# Designing a Nanobody Against a Polyketide Cyclase

How can a binder grip a surface that is part oil and part charge? This site on a polyketide cyclase from an Acidobacteriota bacterium sets largely nonpolar helix and strand residues beside loops bearing acidic groups. A nanobody must cover the former without stranding the latter away from water or a polar partner.

The target sequence: MATVAWAITHSVETNASPAFAWHYLTNIANWDDPPAEFAFRRTVRHRVAWGHAVAGQEPLHWFIREVTPPNAATIEMSLDGAALSFEWRFVGLADGRTRLTQQIVLKGEKADMYLSPVKAAFTANLPNGMNRLATAMANADPSRKSPSSD

The starting nanobody: QVQLQESGGGLVQPGGSLRLSCAASGLTLSLYNNGWFRQAPGKEREFVAMIRGFSTRTDYADSVKGRFTISRDNGKNTVYLQMDSLKPEDTAVYYCAAAEPDTRNYRNPSVYESWGQGTQVTVSS

Backbone model:
Amino acid sequence: MATVAWAITHSVETNASPAFAWHYLTNIANWDDPPAEFAFRRTVRHRVAWGHAVAGQEPLHWFIREVTPPNAATIEMSLDGAALSFEWRFVGLADGRTRLTQQIVLKGEKADMYLSPVKAAFTANLPNGMNRLATAMANADPSRKSPSSD
Amino acid sequence: QVQLQESGGGLVQPGGSLRLSCAASGLTLSLYNNGWFRQAPGKEREFVAMIRGFSTRTDYADSVKGRFTISRDNGKNTVYLQMDSLKPEDTAVYYCAAAEPDTRNYRNPSVYESWGQGTQVTVSS
């Protein structure tokens, strides 16, 4: 098993239902800064999504490694001798809302090479990014709107 | 230990093309914001183009949009600036730079921690 060099965990709550939140997250069109490549396997679906930014760009390789709808998804970026994993859990609350938990893990034999830019990219931005996502999901979920609002 | 080395500058006629390269050692460029800046004599250093760390998302100064293209080859740990339809106004020393990926102010040279030595581009008749 790969050695964990760094990890961070954060949770937020969203008014979106667990099923809607899961589908929202796993649809790359809803990401603020989508990765250049996105893999999605069938049993646990892998789907490759390429960046469309500039001709001649080498894509960054991302995978959905593990999905258990509507409870979990793991998205991973491969690095030389390391991996950066984004582990999501979706827990239904008694009132139909959802607790979203994301754990970001940097692991592998060469993980220390990537520690500084990984910490810089995710440590400060994780809470705010998750809050924006939680709000966006809630605003998009038709099942959580008042019947009189439309 | 972090080193950025530009190459590919030179003299070119208006309307011509050049491709600048910036080879890096001591860091993995795909995990950093990578920028190109330029400075003409008597002028402030100005933003030209950027490619974002952990992403292929790019941004350009208005003066170069549609003419310049930034790209990155992760296998060679190198960033390129393809410059087409060159104008005399593009004459400058061009610098590549790297900043950690958390910055929102990527057009501001002060947020970049690593810089190359620069390569001269001269566009004249």

Numbering runs sequentially along each chain rather than following an antibody scheme. All structures and binding effects here are computed, not measured. Each variant is compared with the parent sequence, the best design up to that point, and every substitution is in the binder.

## 1. Tyr32 to His and Phe54 to Pro

What follows from changing Tyr32 to His in CDR1 and Phe54 to Pro in CDR2? The variant is expected to be a far weaker binder, and it yields no reliable complex.

In the parent, Tyr32 rests against target Pro117, while Phe54 touches target Met77, Leu84, Pro117, Val118, Ala121 and Phe122. Proline has little reach and constrains the backbone, so it probably cannot cover that nonpolar patch, though the histidine may share the blame.

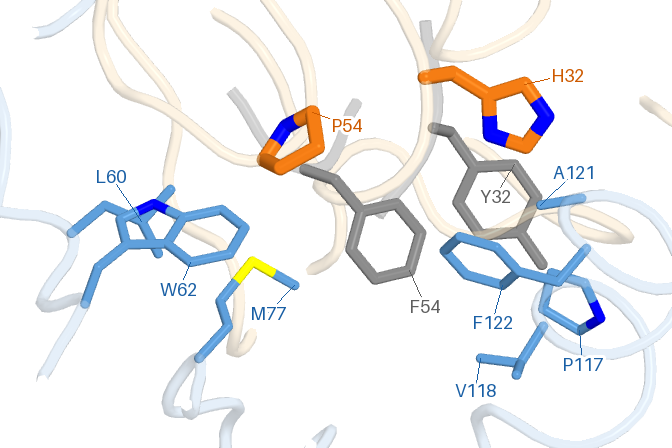
Phe54 to Pro and Tyr32 to His near target Met77, Pro117 and Phe122, with old side chains gray, new ones orange and target residues blue. In every panel, a dashed line is a polar contact in that particular model; the description keeps to bonds found in a majority of the models.

## 2. Tyr32 to Leu

How does Tyr32 to Leu fare on its own? It gives a much poorer predicted binder, with no dependable placement on the target.

Aromatic rings stack well against proline, and branched leucine offers target Pro117 no such flat face. Nonpolar character alone appears insufficient here.

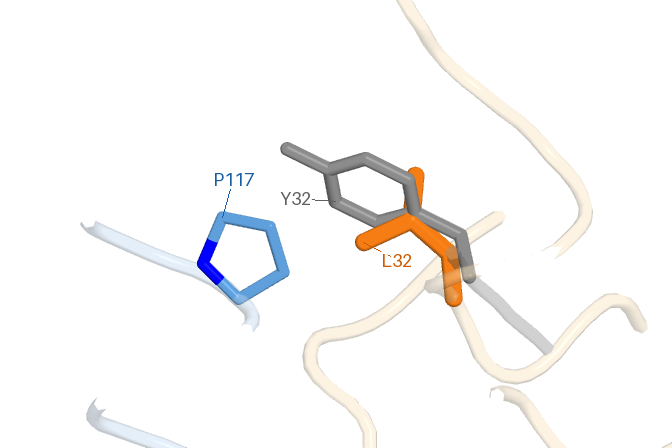
Tyr32 to Leu beside target Pro117.

## 3. Ser30 to Arg and Arg104 to Lys

What about Ser30 to Arg in CDR1, together with Arg104 to Lys in CDR3? This variant is expected to be a stronger binder, and it becomes the parent.

Ser30 only grazes target Leu60, whereas the longer arginine hydrogen-bonds to the backbone of target Ser78. Position 104 makes no lasting contact with either side chain, and framework Arg72 loses its backbone hydrogen bond to target Gln57. Arg30 is the likelier contributor, but neither substitution is tested alone.

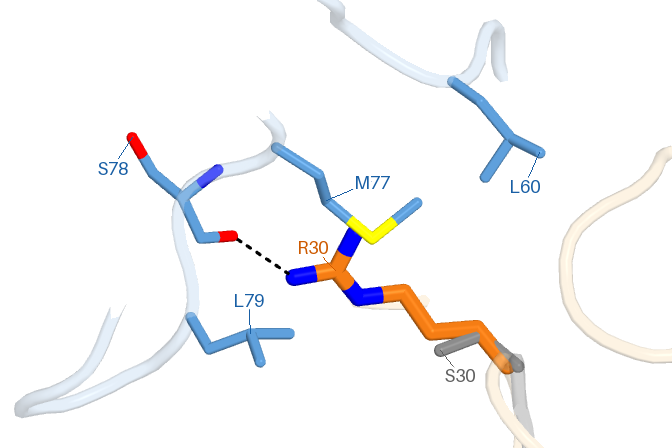
Ser30 to Arg with target Leu60, Met77, Ser78 and Leu79.

## 4. Tyr32 to Phe and Ser55 to Asp

Suppose Tyr32 goes to Phe and, in CDR2, Ser55 goes to Asp: what then? The result is a far poorer predicted binder whose position cannot be established.

Phenylalanine keeps the ring that meets target Pro117 but drops the hydroxyl. Ser55 hydrogen-bonds to target Asp33 in the parent, so an aspartate could bring two negative charges together. Repulsion is plausible, although the missing hydroxyl may matter too.

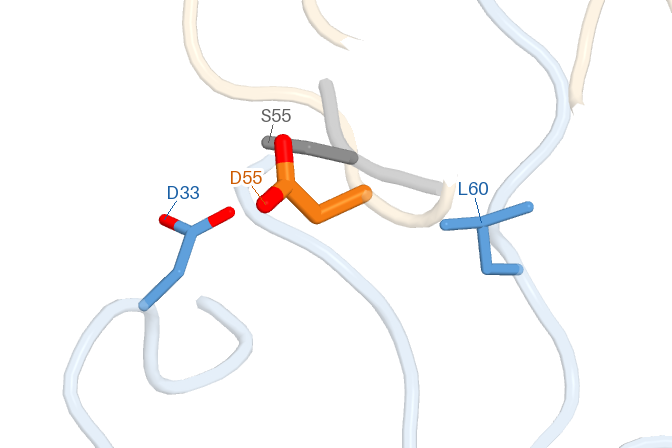
Ser55 to Asp near target Asp33 and Leu60.

## 5. Glu100 to Leu

What does Glu100 to Leu do in CDR3? It makes a better predicted binder and is carried forward.

Glutamate hydrogen-bonds to target Ser116 and lies against target Ala120; leucine keeps only the alanine contact. Shielding a carboxylate from water is costly, and one hydrogen bond may not repay that cost. A moderately sized hydrocarbon seems to suit this helix surface better.

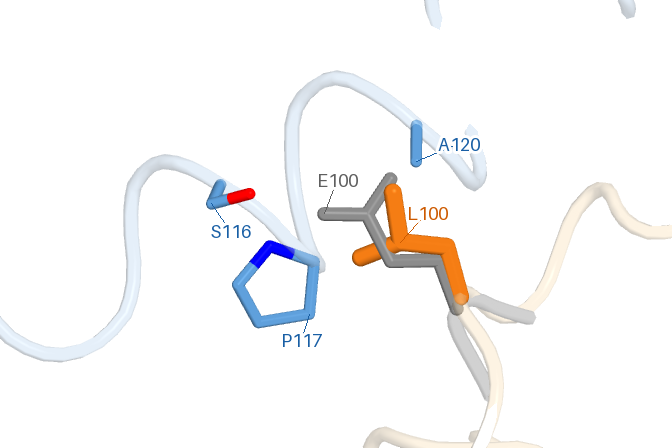
Glu100 to Leu alongside target Ser116, Pro117 and Ala120.

## 6. Tyr32 to Arg

Where does Tyr32 to Arg leave the design? It is expected to be a weaker binder, so the parent stays.

Arginine still lies against target Pro117, and framework Gly75 gains a backbone hydrogen bond to target Glu58. These contacts do not explain the decline, though a flexible, charged chain may cover proline less well than tyrosine does.

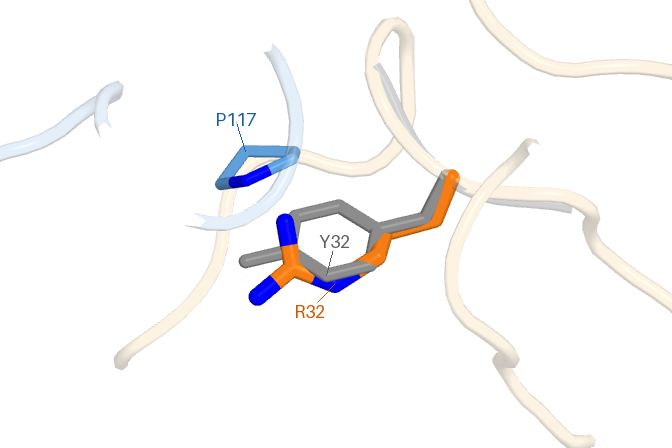
Tyr32 to Arg next to target Pro117.

## 7. Asn33 to Ile and Ser55 to Gly

What comes of pairing Asn33 to Ile in CDR1 with Ser55 to Gly? The pair gives a better predicted binder, which takes over as parent.

Binder position 33 has no persistent target contact before or after. Glycine gives up the serine's hydrogen bond to target Asp33 and merely brushes that residue, yet the nanobody shifts. Binder Arg57 gains a backbone hydrogen bond to target Asp33, binder Thr56 moves from target Leu60 to Ala36, and framework Asp73 escapes the like charge of target Glu58. Binder Phe54 loses contact with target Pro117.

Glycine's flexibility may let CDR2 settle against the acidic loop, but isoleucine could also be reshaping the binder.

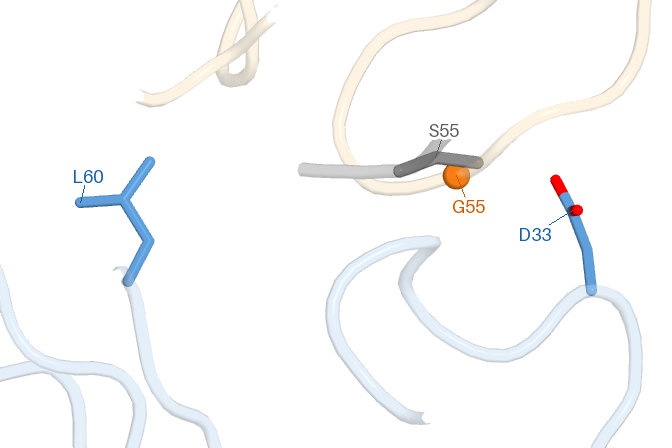
Ser55 to Gly near target Asp33 and Leu60.

## 8. Phe54 to Met and Asp102 to His

How does the design respond to Phe54 to Met plus Asp102 to His in CDR3? A much weaker binder is expected, and no trustworthy arrangement emerges.

Phe54 now contacts target Met77, Val118, Ala121 and Phe122, while Asp102 sits against target Ala120. Methionine is nonpolar but, like proline earlier, lacks a broad aromatic face. That suggests shape matters, although the bulkier histidine could also be responsible.

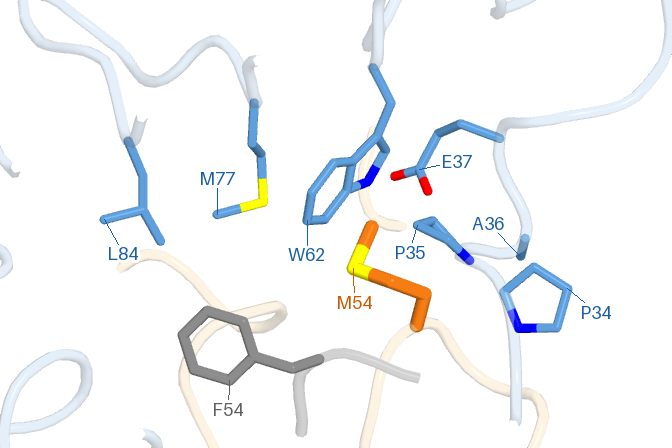
Phe54 to Met, laid onto the parent's pose, near target Pro35, Trp62, Met77 and Leu84.

## 9. Leu31 to Asn and Leu100 to Tyr

And if Leu31 goes to Asn in CDR1 while Leu100 goes to Tyr? This is a far poorer predicted binder, without a credible docked structure.

Leu31 nestles among target Met77, Leu79, Tyr114 and Pro117, where a polar amide would probably find few partners. Tyrosine may also be too large for leucine's place against target Ala120. Either could account for the loss.

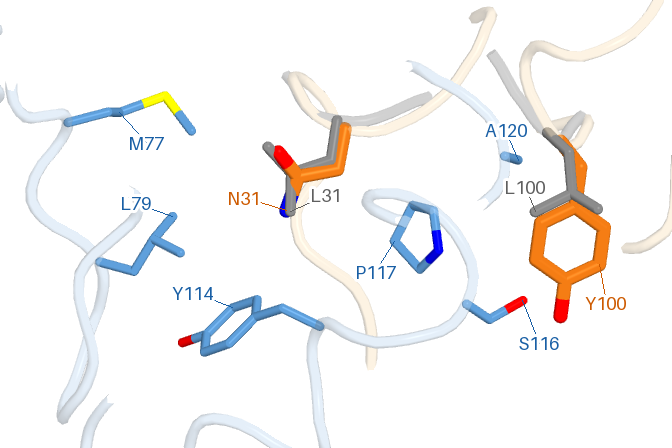
Leu31 to Asn and Leu100 to Tyr, laid onto the parent's pose, with target Leu79, Tyr114, Pro117 and Ala120.

## 10. Leu31 to Phe and Arg52 to Gly

What happens when Leu31 to Phe accompanies Arg52 to Gly in CDR2? The variant is expected to be a far weaker binder, and its orientation is unresolved.

Phenylalanine remains nonpolar but might crowd the cluster around Leu31. Glycine removes the side chain with which the parent's Arg52 forms a salt bridge to target Asp33. The two effects cannot be separated.

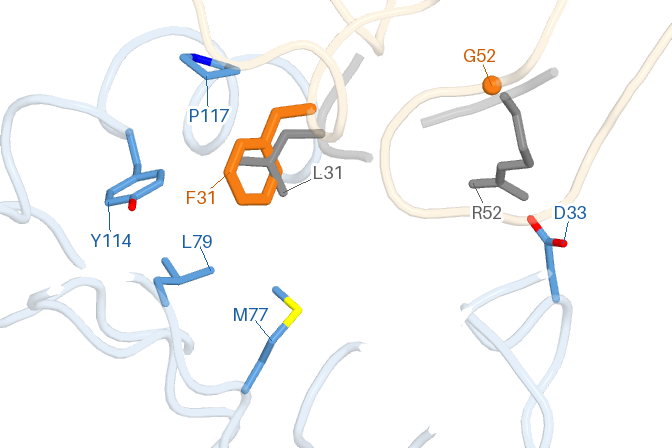
Leu31 to Phe and Arg52 to Gly with target Asp33, Met77, Leu79, Tyr114 and Pro117.

## 11. Tyr32 to Gln and Asp102 to Ser

What is the effect of Tyr32 to Gln with Asp102 to Ser? A much poorer predicted binder results, with no convincing fit to the site.

Glutamine takes away the ring beside target Pro117, and serine shortens the side chain beside target Ala120. Since replacing Tyr32 alone is already costly, this result says little about Asp102.

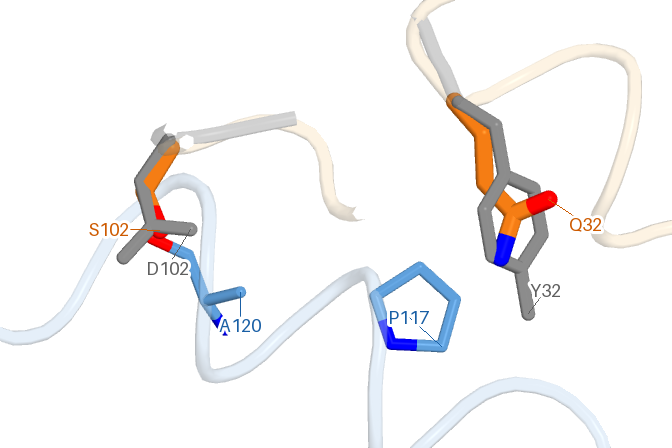
Asp102 to Ser and Tyr32 to Gln, laid onto the parent's pose, beside target Pro117 and Ala120.

## 12. Gly55 to Ser and Leu100 to Glu

What if Gly55 returns to Ser and Leu100 to Glu? The variant is expected to be a much weaker binder than the parent.

The nanobody shifts, leaving Ser55 in faint contact with target Leu60 and Glu100 skimming target Ser116, Pro117 and Ala120. Neither recovers its original hydrogen bond. Binder Arg52 and Arg57 lose their bonds to target Asp33, and binder Thr56 leaves target Ala36.

Framework Asn74 and Gly75 gain backbone hydrogen bonds to target Glu58, but framework Asp73 approaches that negative charge again. The new bonds apparently cannot replace CDR2's hold on the acidic loop.

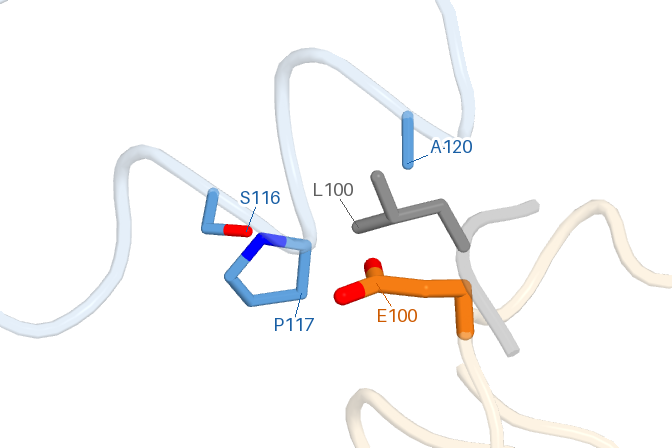
Leu100 to Glu near target Ser116, Pro117 and Ala120.

## 13. Thr28 to Glu and Arg57 to Asn

How do Thr28 to Glu in CDR1 and Arg57 to Asn in CDR2 perform together? They make a poorer predicted binder.

Glu28 keeps threonine's contact with target Tyr114 and adds target Leu79, while Asn57 loses the backbone hydrogen bond to target Asp33. Binder Phe54 and Gly55 gain backbone bonds to that aspartate, but the Arg52 salt bridge disappears. Binder Leu31 leaves target Leu79, and Phe54 trades target Val118 for Trp62.

Losing charge pairing while placing a carboxylate near nonpolar groups may outweigh the new contacts.

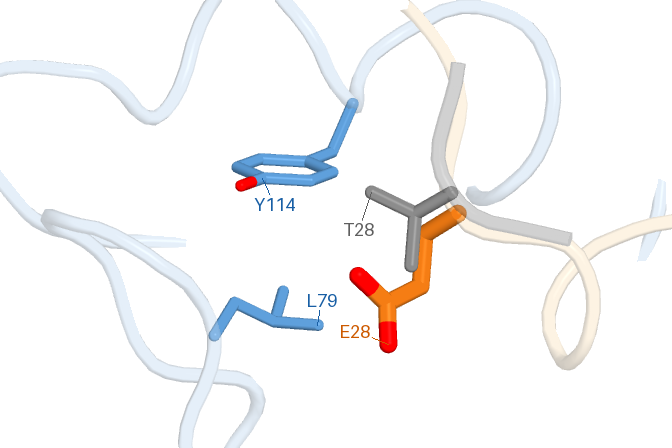
Thr28 to Glu beside target Leu79 and Tyr114.

## 14. Pro101 to Asn

What does CDR3 make of Pro101 to Asn? The substitution gives a far poorer predicted binder that cannot be placed with confidence.

Pro101 fits against target Pro117, Ala120 and Ala121. Asparagine presumably loosens the loop while presenting a polar group to this nonpolar surface.

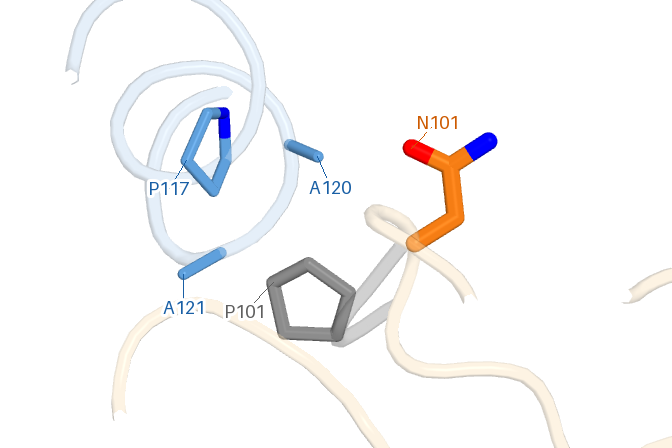
Pro101 to Asn, laid onto the parent's pose, with target Pro117, Ala120 and Ala121.

## 15. Pro101 to Thr

And what of Pro101 to Thr? This too is expected to be a far weaker binder, with no settled binding geometry.

Threonine is compact and offers a methyl group, but it also brings a hydroxyl and lacks the ring that restrains the backbone. Both replacements suggest that proline supplies rigidity as well as nonpolar contact with the helix.

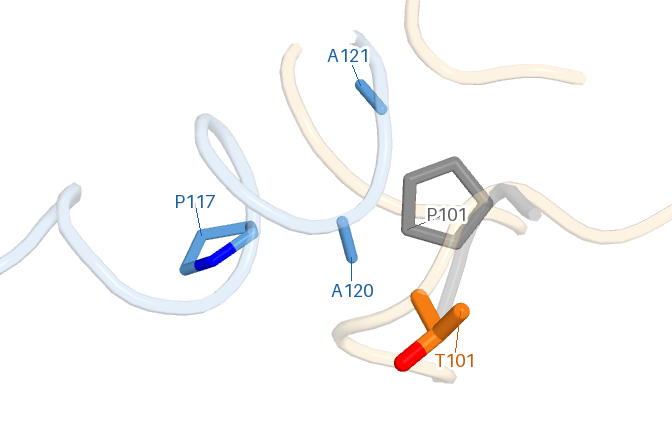
Pro101 to Thr by target Pro117, Ala120 and Ala121.

## What this target asks of a binder

The best design is variant 7, which carries Ser30 to Arg, Asn33 to Ile, Ser55 to Gly, Glu100 to Leu and Arg104 to Lys. It is a far better predicted binder than the starting nanobody, although its modelled interface is only moderately certain.

Its sequence: QVQLQESGGGLVQPGGSLRLSCAASGLTLRLYINGWFRQAPGKEREFVAMIRGFGTRTDYADSVKGRFTISRDNGKNTVYLQMDSLKPEDTAVYYCAAALPDTKNYRNPSVYESWGQGTQVTVSS

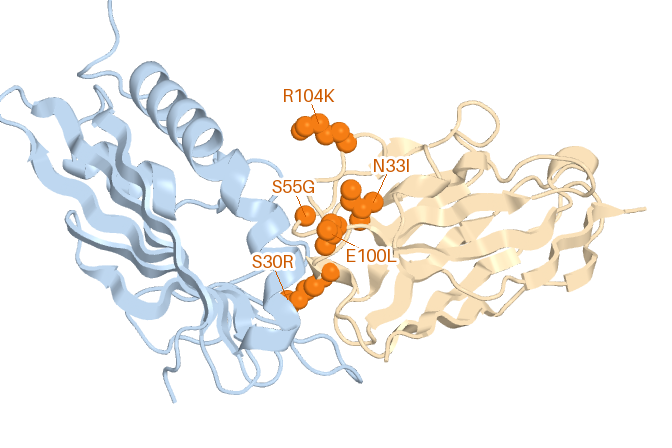
The final complex, with the target pale blue, the binder pale orange and side chains that differ from the start as orange spheres.

For the target's helix and strand surface, the predictions favor well-fitted, largely nonpolar side chains on the binder: Leu31 and Phe54 around target Met77, Tyr32 against target Pro117, and Leu100 and Pro101 over target Ala120. Binder Thr28 and Asp102 add contacts with target Tyr114 and Ala120, respectively. Single substitutions support the choices at 32, 100 and 101; the rest rely on paired changes and contacts.

For the acidic loop, the predictions favor positive charges and hydrogen bonds. Binder Arg30 forms a salt bridge with target Glu37 and reaches the target Ser78 backbone, while framework Asn74 also hydrogen-bonds to Glu37. Binder Arg52 pairs with target Asp33, supported by hydrogen bonds from binder Thr56 and Arg57, with a flexible glycine at 55.

The predictions argue against replacing binder Tyr32 or Pro101, or restoring glutamate at 100. More tentatively, they discourage losing the ring at 54, changing the size or polarity of Leu31, and putting negative charge beside the target's acidic loops.